The target is the ribonuclease P protein component from Desulfarculaceae.

Target sequence: MTGRDLSLPKTVRLRTRPQYLAVQGDAKRRRSRHFTLLWRPNGLRQSRLGITVTRRVAGAVGRNRVKRLVREFFRHTRAELPSGFDLIVVAAPGAPALSLAQVRQELWELCRNLTPPAPGA

Starting minibinder, the first baseline: QLRFADKDPSDEELKEYREATDKLIDEAEKSGDIEVYESLVNPAIIYYANDYEFDDELAEAGDKAARKTVAVFEEMLDKLWALMDKIDAAKRQ

Predicted structure:
């Protein structure tokens, strides 16, 4: 067996508007101080991650930093998180000032126990 | 809501969303129980933020409709996040 792959390949990312709309239209939401998590079952073996950071949260450098920290959380933690969900993380103001440890703490609390939406909702 | 799914809002839709957002904020701020408004404010933030993500590139490239949309969404996001701060403060008391 090869060693464990900790990278976040593009097959586990949400990248397009139709993918975001599919999650947004029928998702559960949970909020922490600096993030909102949307999640929806995707019928796949793996979870997929989308990240939204607007200009109202940070300039270009800060937005890229927040996205990188969120991706690092998912990359390191995905084996411990529930699988089979499409996830969108939306950053709120204040997120760019967080350390990796603070991002990990908030996102773990959001992601560790996911339930699917009720049928028909 | 499907309008955000497929294409940029029209000028009339943007006006309607601005008016609805301002009304929501006014109602929440006059309420004796501002915390109950989280269930309306948070989804509104999410709608504006996620569509904004996809329009931002077009606006930077000079698309005039995208610039108008982004400007309205930025204004609404500022107001809604300010309201969310008030909601969060009320929950901590």

All structures and effects here are computed predictions, and real binding may differ.

What happens on swapping the binder's isoleucine 46 to glutamine, phenylalanine 54 to asparagine, aspartate 56 to methionine and aspartate 78 to glutamate? On the target, Ile46 rests against strand residues Thr36, Leu38 and Val90, Phe54 against Thr16, Arg17 and Tyr20, and the aspartates pair with loop residues Arg55 and Arg56, respectively.

Predicted affinity hardly changes, so the baseline stays. Gln46 meets target Ile88, Asn54 grazes Arg13, Met56 lies against Arg55 and Glu78 keeps its salt bridge. The binder sits differently, which obscures each swap's effect.

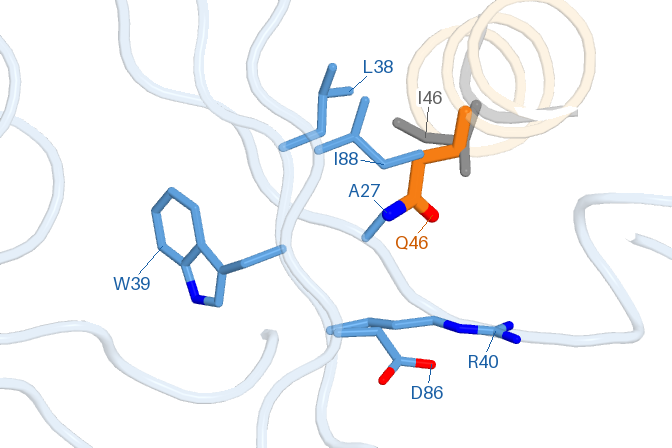
Isoleucine 46 to glutamine near target Leu38 and Ile88, with the old binder laid onto the new pose (old side chain gray, new orange, target blue). These views use one predicted model apiece and draw its polar contacts as dashes; the text follows the consensus of the predictions, so the two can differ.

What about aspartate 56 to glutamate alone, where the binder's second helix forms a salt bridge with target Arg55?

The mutant is predicted to bind far more weakly and is dropped. Glu56 pairs with both Arg55 and Arg63 of the target, while binder Leu77 leaves Arg56. These contacts do not explain so large a loss.

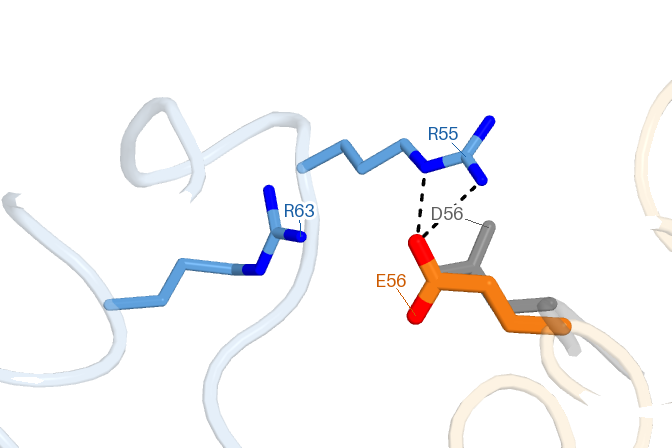
Aspartate 56 to glutamate, with target Arg55 and Arg63.

Binder Pro43, in the same helix, leans on target strand residue Arg29. How does proline 43 to glutamate fare?

It comes out ahead in the prediction and becomes the baseline. Glu43 forms a salt bridge with Arg29, although binder Ile46 loses target Val90. Charge pairing probably helps, and removing a proline may also steady the helix.

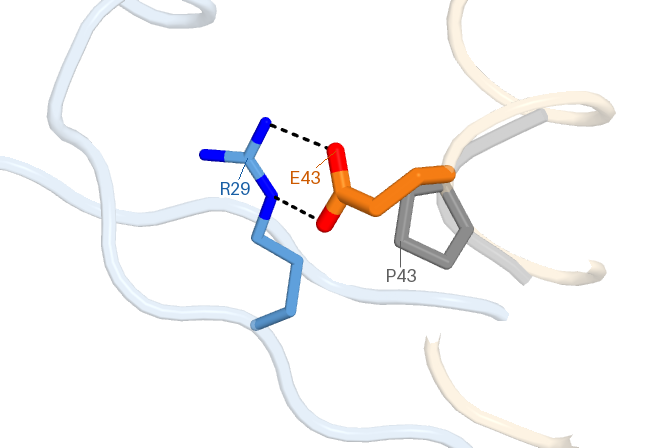
Proline 43 to glutamate, with target Arg29.

What follows from asparagine 42 to glutamate, glutamate 74 to glutamine and tryptophan 81 to tyrosine? Binder Asn42 touches target Arg31 and hydrogen-bonds to Thr36. In the third helix, Glu74 touches target Arg56, and Trp81 covers Arg56, Val57, Ala92 and Pro93.

This mutant scores far below the baseline in the prediction and is discarded. No reliable bound arrangement emerges, so its contacts are unknown and no single swap can be blamed.

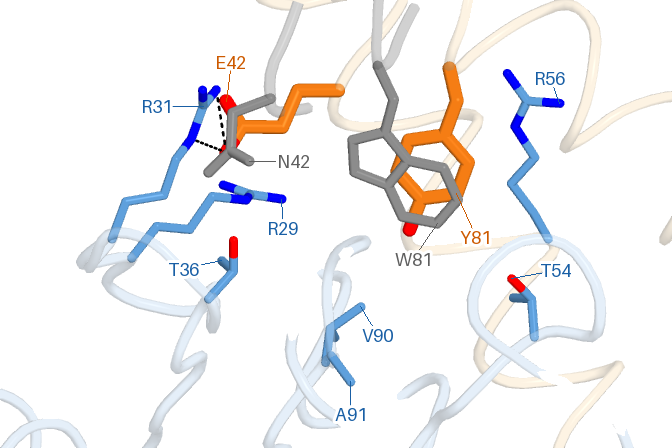
Tryptophan 81 to tyrosine and asparagine 42 to glutamate, with target Arg31, Thr36 and Arg56.

Does aspartate 6 to methionine matter, in a binder loop that only brushes target Arg17 and Pro18?

Expected affinity is about the same, and the swap is not kept. Met6 still just brushes Arg17, and binder Asn50 stops pressing on target Gln24. The position seems too peripheral to count for much.

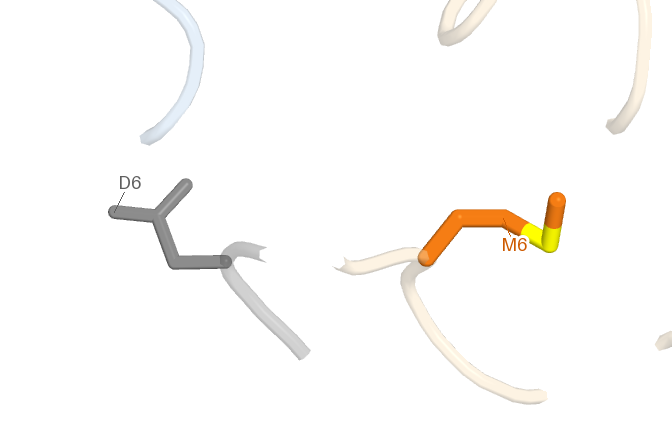
Aspartate 6 to methionine, with the old binder laid onto the new pose and no target residue close enough to draw.

How do asparagine 42 to glutamate, tyrosine 52 to glutamate and phenylalanine 54 to tyrosine work together? On the target, Asn42 contacts Arg31 and Thr36, Tyr52 lies on Thr54, and Phe54 on Thr16, Arg17 and Tyr20.

They are expected to reduce affinity sharply and are rejected. Again the model cannot place the binder with confidence. Both such mutants carry Glu42, making it a suspect, though never an isolated one.

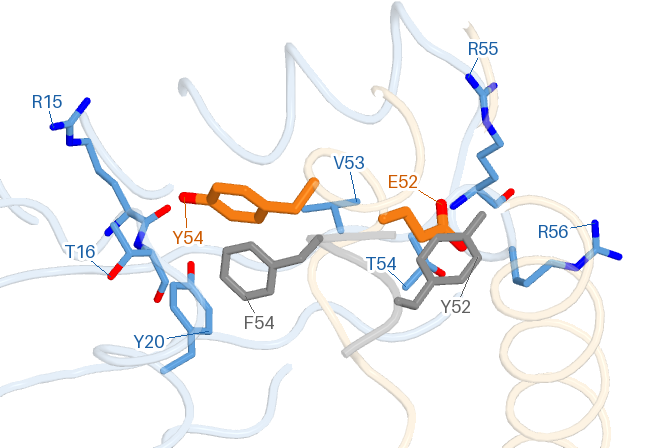
Phenylalanine 54 to tyrosine and tyrosine 52 to glutamate, laid onto the baseline pose near target Tyr20 and Thr54.

What comes of asparagine 50 to isoleucine, aspartate 51 to asparagine, glutamate 53 to methionine and aspartate 56 to glutamate? Binder Asn50 touches target Tyr20 and hydrogen-bonds to Gln24 and Thr52. The three acids pair with target Arg17, Lys67 and Arg55, respectively, and Glu53 also touches Thr52.

The mutant is predicted to bind more tightly, and all four swaps enter the baseline. Ile50 nestles against target Tyr20, Gln24 and Ile88, and Met53 against Tyr20 and Thr52. Asn51 makes only glancing contact, Glu56 rests on Arg55, and binder Glu60 loses its salt bridge there. Nonpolar packing around Tyr20 may outweigh the lost charge pairs. Glu56, so costly alone, is tolerated in this company.

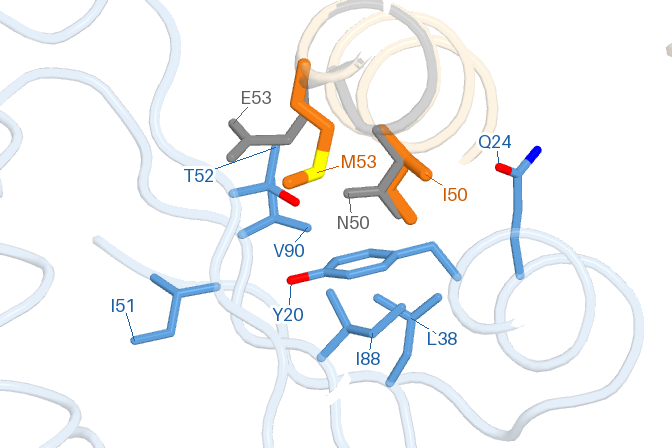
Asparagine 50 to isoleucine and glutamate 53 to methionine, with target Tyr20, Gln24, Thr52 and Ile88.

What does phenylalanine 54 to methionine do, where the binder's ring lies against target Thr16 and helix residues Arg17 and Tyr20?

Predicted binding is much weaker, so Phe54 stays. Met54 reaches Arg17 and Tyr20 but misses Thr16, and binder Ile50 slips off Tyr20. In this pose, a flexible chain probably fills the site less well than a flat ring.

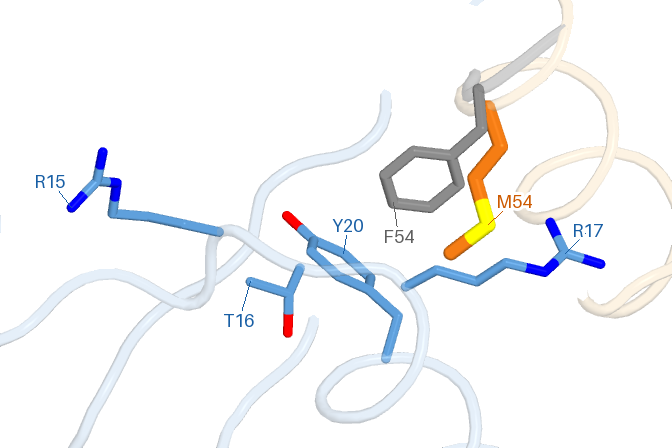
Phenylalanine 54 to methionine, with target Thr16, Arg17 and Tyr20.

Where do phenylalanine 4 to methionine, aspartate 6 to methionine and methionine 53 to glutamate lead? The two binder loop residues have no lasting target contact, while Met53 lies on target Tyr20 and Thr52.

The mutant falls behind in the prediction and is set aside. Met4 finds target Leu21, Met6 stays free, and Glu53 trades its packing for a salt bridge with Lys67. That trade is the likeliest cost, though it is not tested alone.

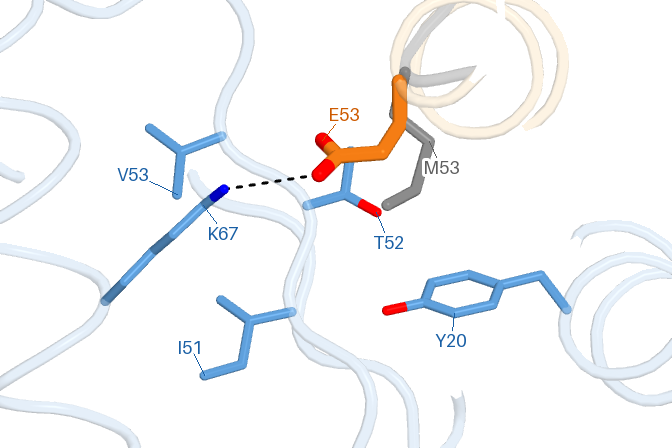
Methionine 53 to glutamate, with target Tyr20, Thr52 and Lys67.

What is the effect of alanine 5 to methionine, glutamate 38 to alanine, tryptophan 81 to tyrosine and methionine 84 to tryptophan? Binder Ala5 skims target Leu21, Glu38 and Met84 engage Arg31, and Trp81 covers Val57, Ala92 and Pro93.

Expected affinity is reduced, and none is kept. Met5 remains marginal and Trp84 touches target Arg31, but Ala38 cannot form a salt bridge and the smaller Tyr81 misses Val57. Either loss could contribute.

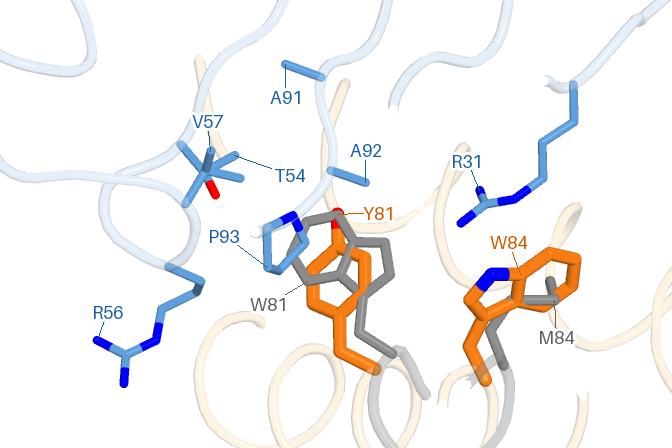
Tryptophan 81 to tyrosine and methionine 84 to tryptophan, with target Arg31, Val57, Ala92 and Pro93.

How about glutamate 43 to leucine, methionine 84 to isoleucine and lysine 91 to valine? Binder Glu43 pairs with target Arg29, Met84 touches Arg31, and Lys91 puts a positive charge near that same arginine.

This mutant is predicted to bind more weakly, so the baseline holds. Leu43 and Ile84 lie against their arginines, Val91 touches nothing steadily, and binder Ser39 gains hydrogen bonding to Arg29. Losing the salt bridge plausibly costs more than removing the repulsion gains.

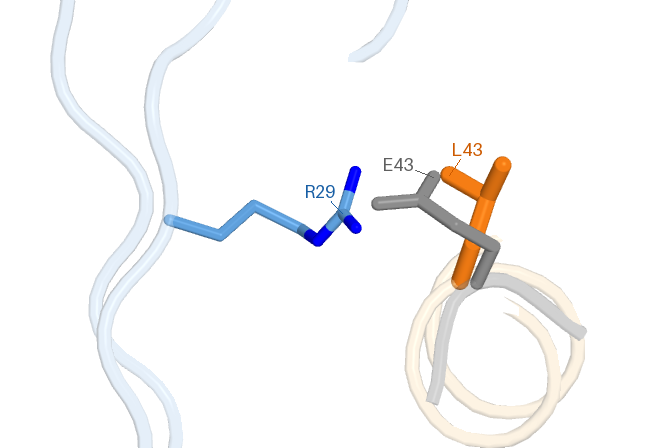
Glutamate 43 to leucine, with target Arg29.

What results from isoleucine 50 to tyrosine, glutamate 74 to tryptophan, leucine 77 to glutamate and aspartate 88 to tyrosine? On the target, Ile50 meets Tyr20, Gln24 and Ile88, Glu74 engages Arg55 and Arg56, Leu77 touches Thr54, and Asp88 pairs with Arg31.

The prediction puts this mutant far behind, and it is abandoned. It has no dependable docked position. Three bulky rings may crowd the interface, but the cause is uncertain.

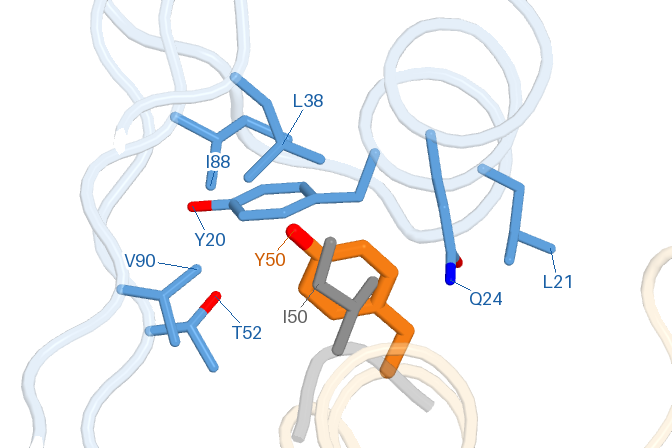
Isoleucine 50 to tyrosine, with target Tyr20, Gln24 and Ile88.

What about phenylalanine 4 to methionine, aspartate 8 to glutamate and glutamate 74 to alanine? Neither binder loop residue holds the target steadily, while Glu74 pairs with target Arg55 and touches Arg56.

These swaps are expected to enhance affinity and join the baseline. Glu8 forms a salt bridge with target Arg17, Met4 grazes Pro18 and Leu21, and Ala74 still touches Arg56. Binder Asn51 and Glu56 gain hydrogen bonds to Arg17 and the Arg55 backbone, respectively. Glutamate's longer reach at position 8 may help, but the credit belongs to the group.

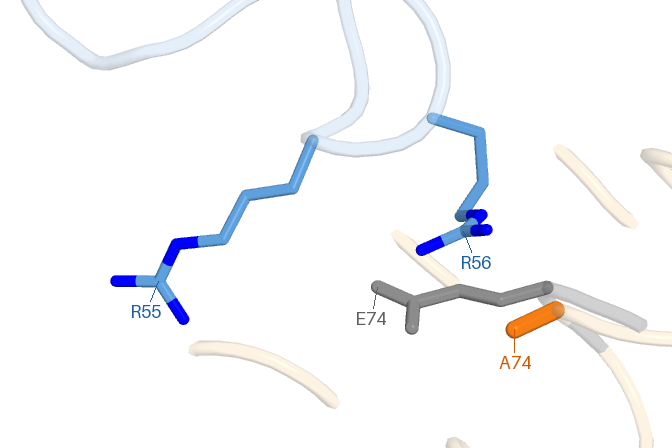
Glutamate 74 to alanine, with target Arg55 and Arg56.

Binder Glu38 forms a salt bridge with target Arg31. What does glutamate 38 to methionine change?

Predicted binding is essentially level, and Glu38 is retained. Met38 hardly reaches Arg31. The bridge seems dispensable, perhaps because binder Asp88 also serves that arginine.

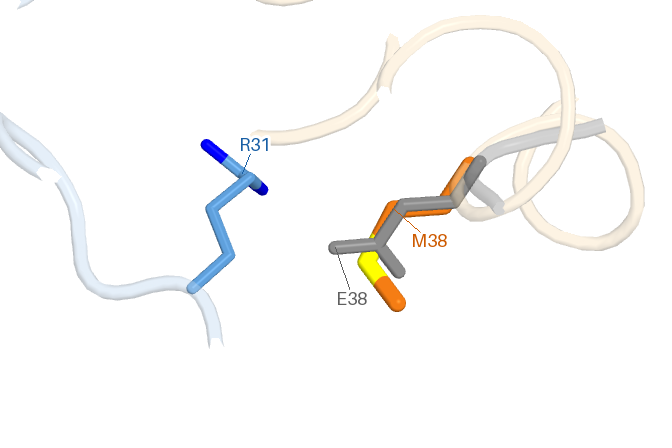
Glutamate 38 to methionine, with target Arg31.

What happens with leucine 2 to tyrosine, isoleucine 46 to serine, leucine 58 to methionine and aspartate 88 to phenylalanine? Binder Leu2 is free of the target and Leu58 skims Arg17, while Ile46 covers Gln24, Thr36 and Leu38, and Asp88 pairs with Arg31.

The mutant scores below the baseline in the prediction and is not adopted. Tyr2 and Met58 stay peripheral. Ser46 touches target Leu38 and hydrogen-bonds to Arg29, and Phe88 lies along Arg31, Ser32 and Arg33. Binder Glu38 and Glu43 also lose their salt bridges, so poorer charge pairing and thinner packing may both matter.

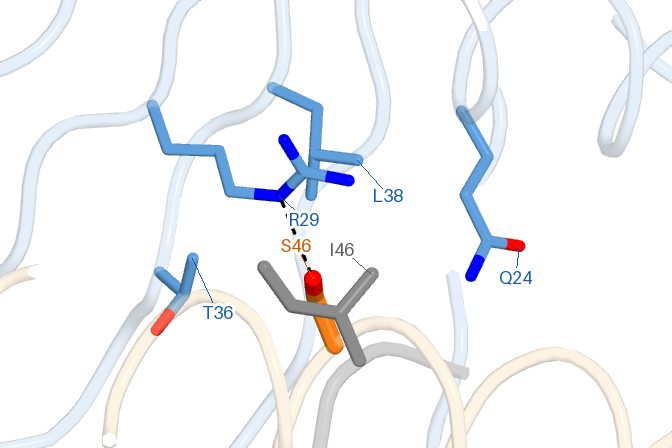
Isoleucine 46 to serine, with target Gln24, Arg29, Thr36 and Leu38.

Does glutamate 75 to glycine, at a third-helix binder position with no lasting target contact, make a difference?

The prediction is roughly unchanged, and the baseline stands. Gly75 makes no steady contact either, which probably explains the indifference.

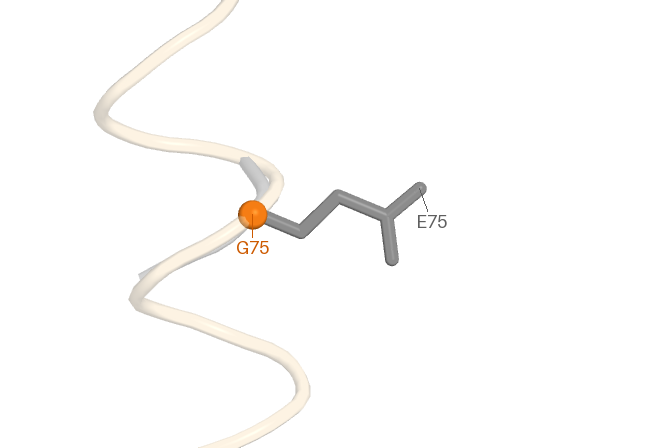
Glutamate 75 to glycine, with no target residue close enough to draw.

The best design adds Met4, Glu8, Glu43, Ile50, Asn51, Met53, Glu56 and Ala74 to the starting binder, and is predicted to bind far more tightly, with a confidently modelled interface.

Final sequence: QLRMADKEPSDEELKEYREATDKLIDEAEKSGDIEVYESLVNEAIIYYAINYMFDEELAEAGDKAARKTVAVFAEMLDKLWALMDKIDAAKRQ

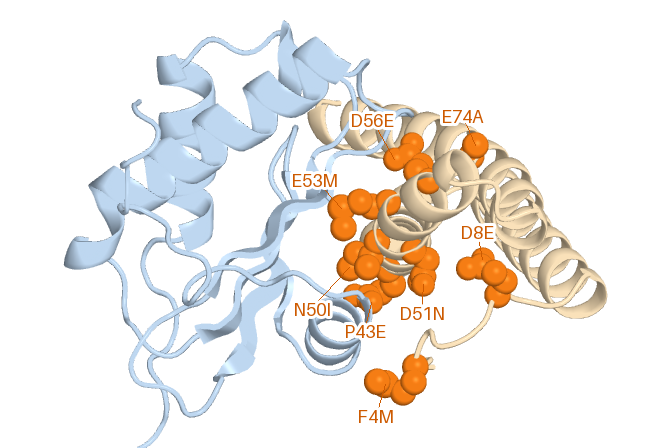
The final complex, with target pale blue, binder pale orange and changed side chains as orange spheres.

Against this arginine-rich target, the predictions favor nonpolar packing flanked by well-placed acids. Single swaps best support binder Phe54, beside target Arg17 and Tyr20, and Glu43, opposite Arg29. Grouped swaps suggest nonpolar side chains at binder positions 50 and 53 around target Tyr20, isoleucine at 46 over Leu38, tryptophan at 81 over Val57 and Pro93, and acids at 8 and 88 for Arg17 and Arg31. Binder Asn42, hydrogen-bonded to target Thr36, is safest left alone.

The predictions argue against methionine at binder position 54, glutamate at 56 on its own, and several bulky additions at once. Not every salt bridge earns its place: those from binder positions 38, 53 and 74 appear expendable.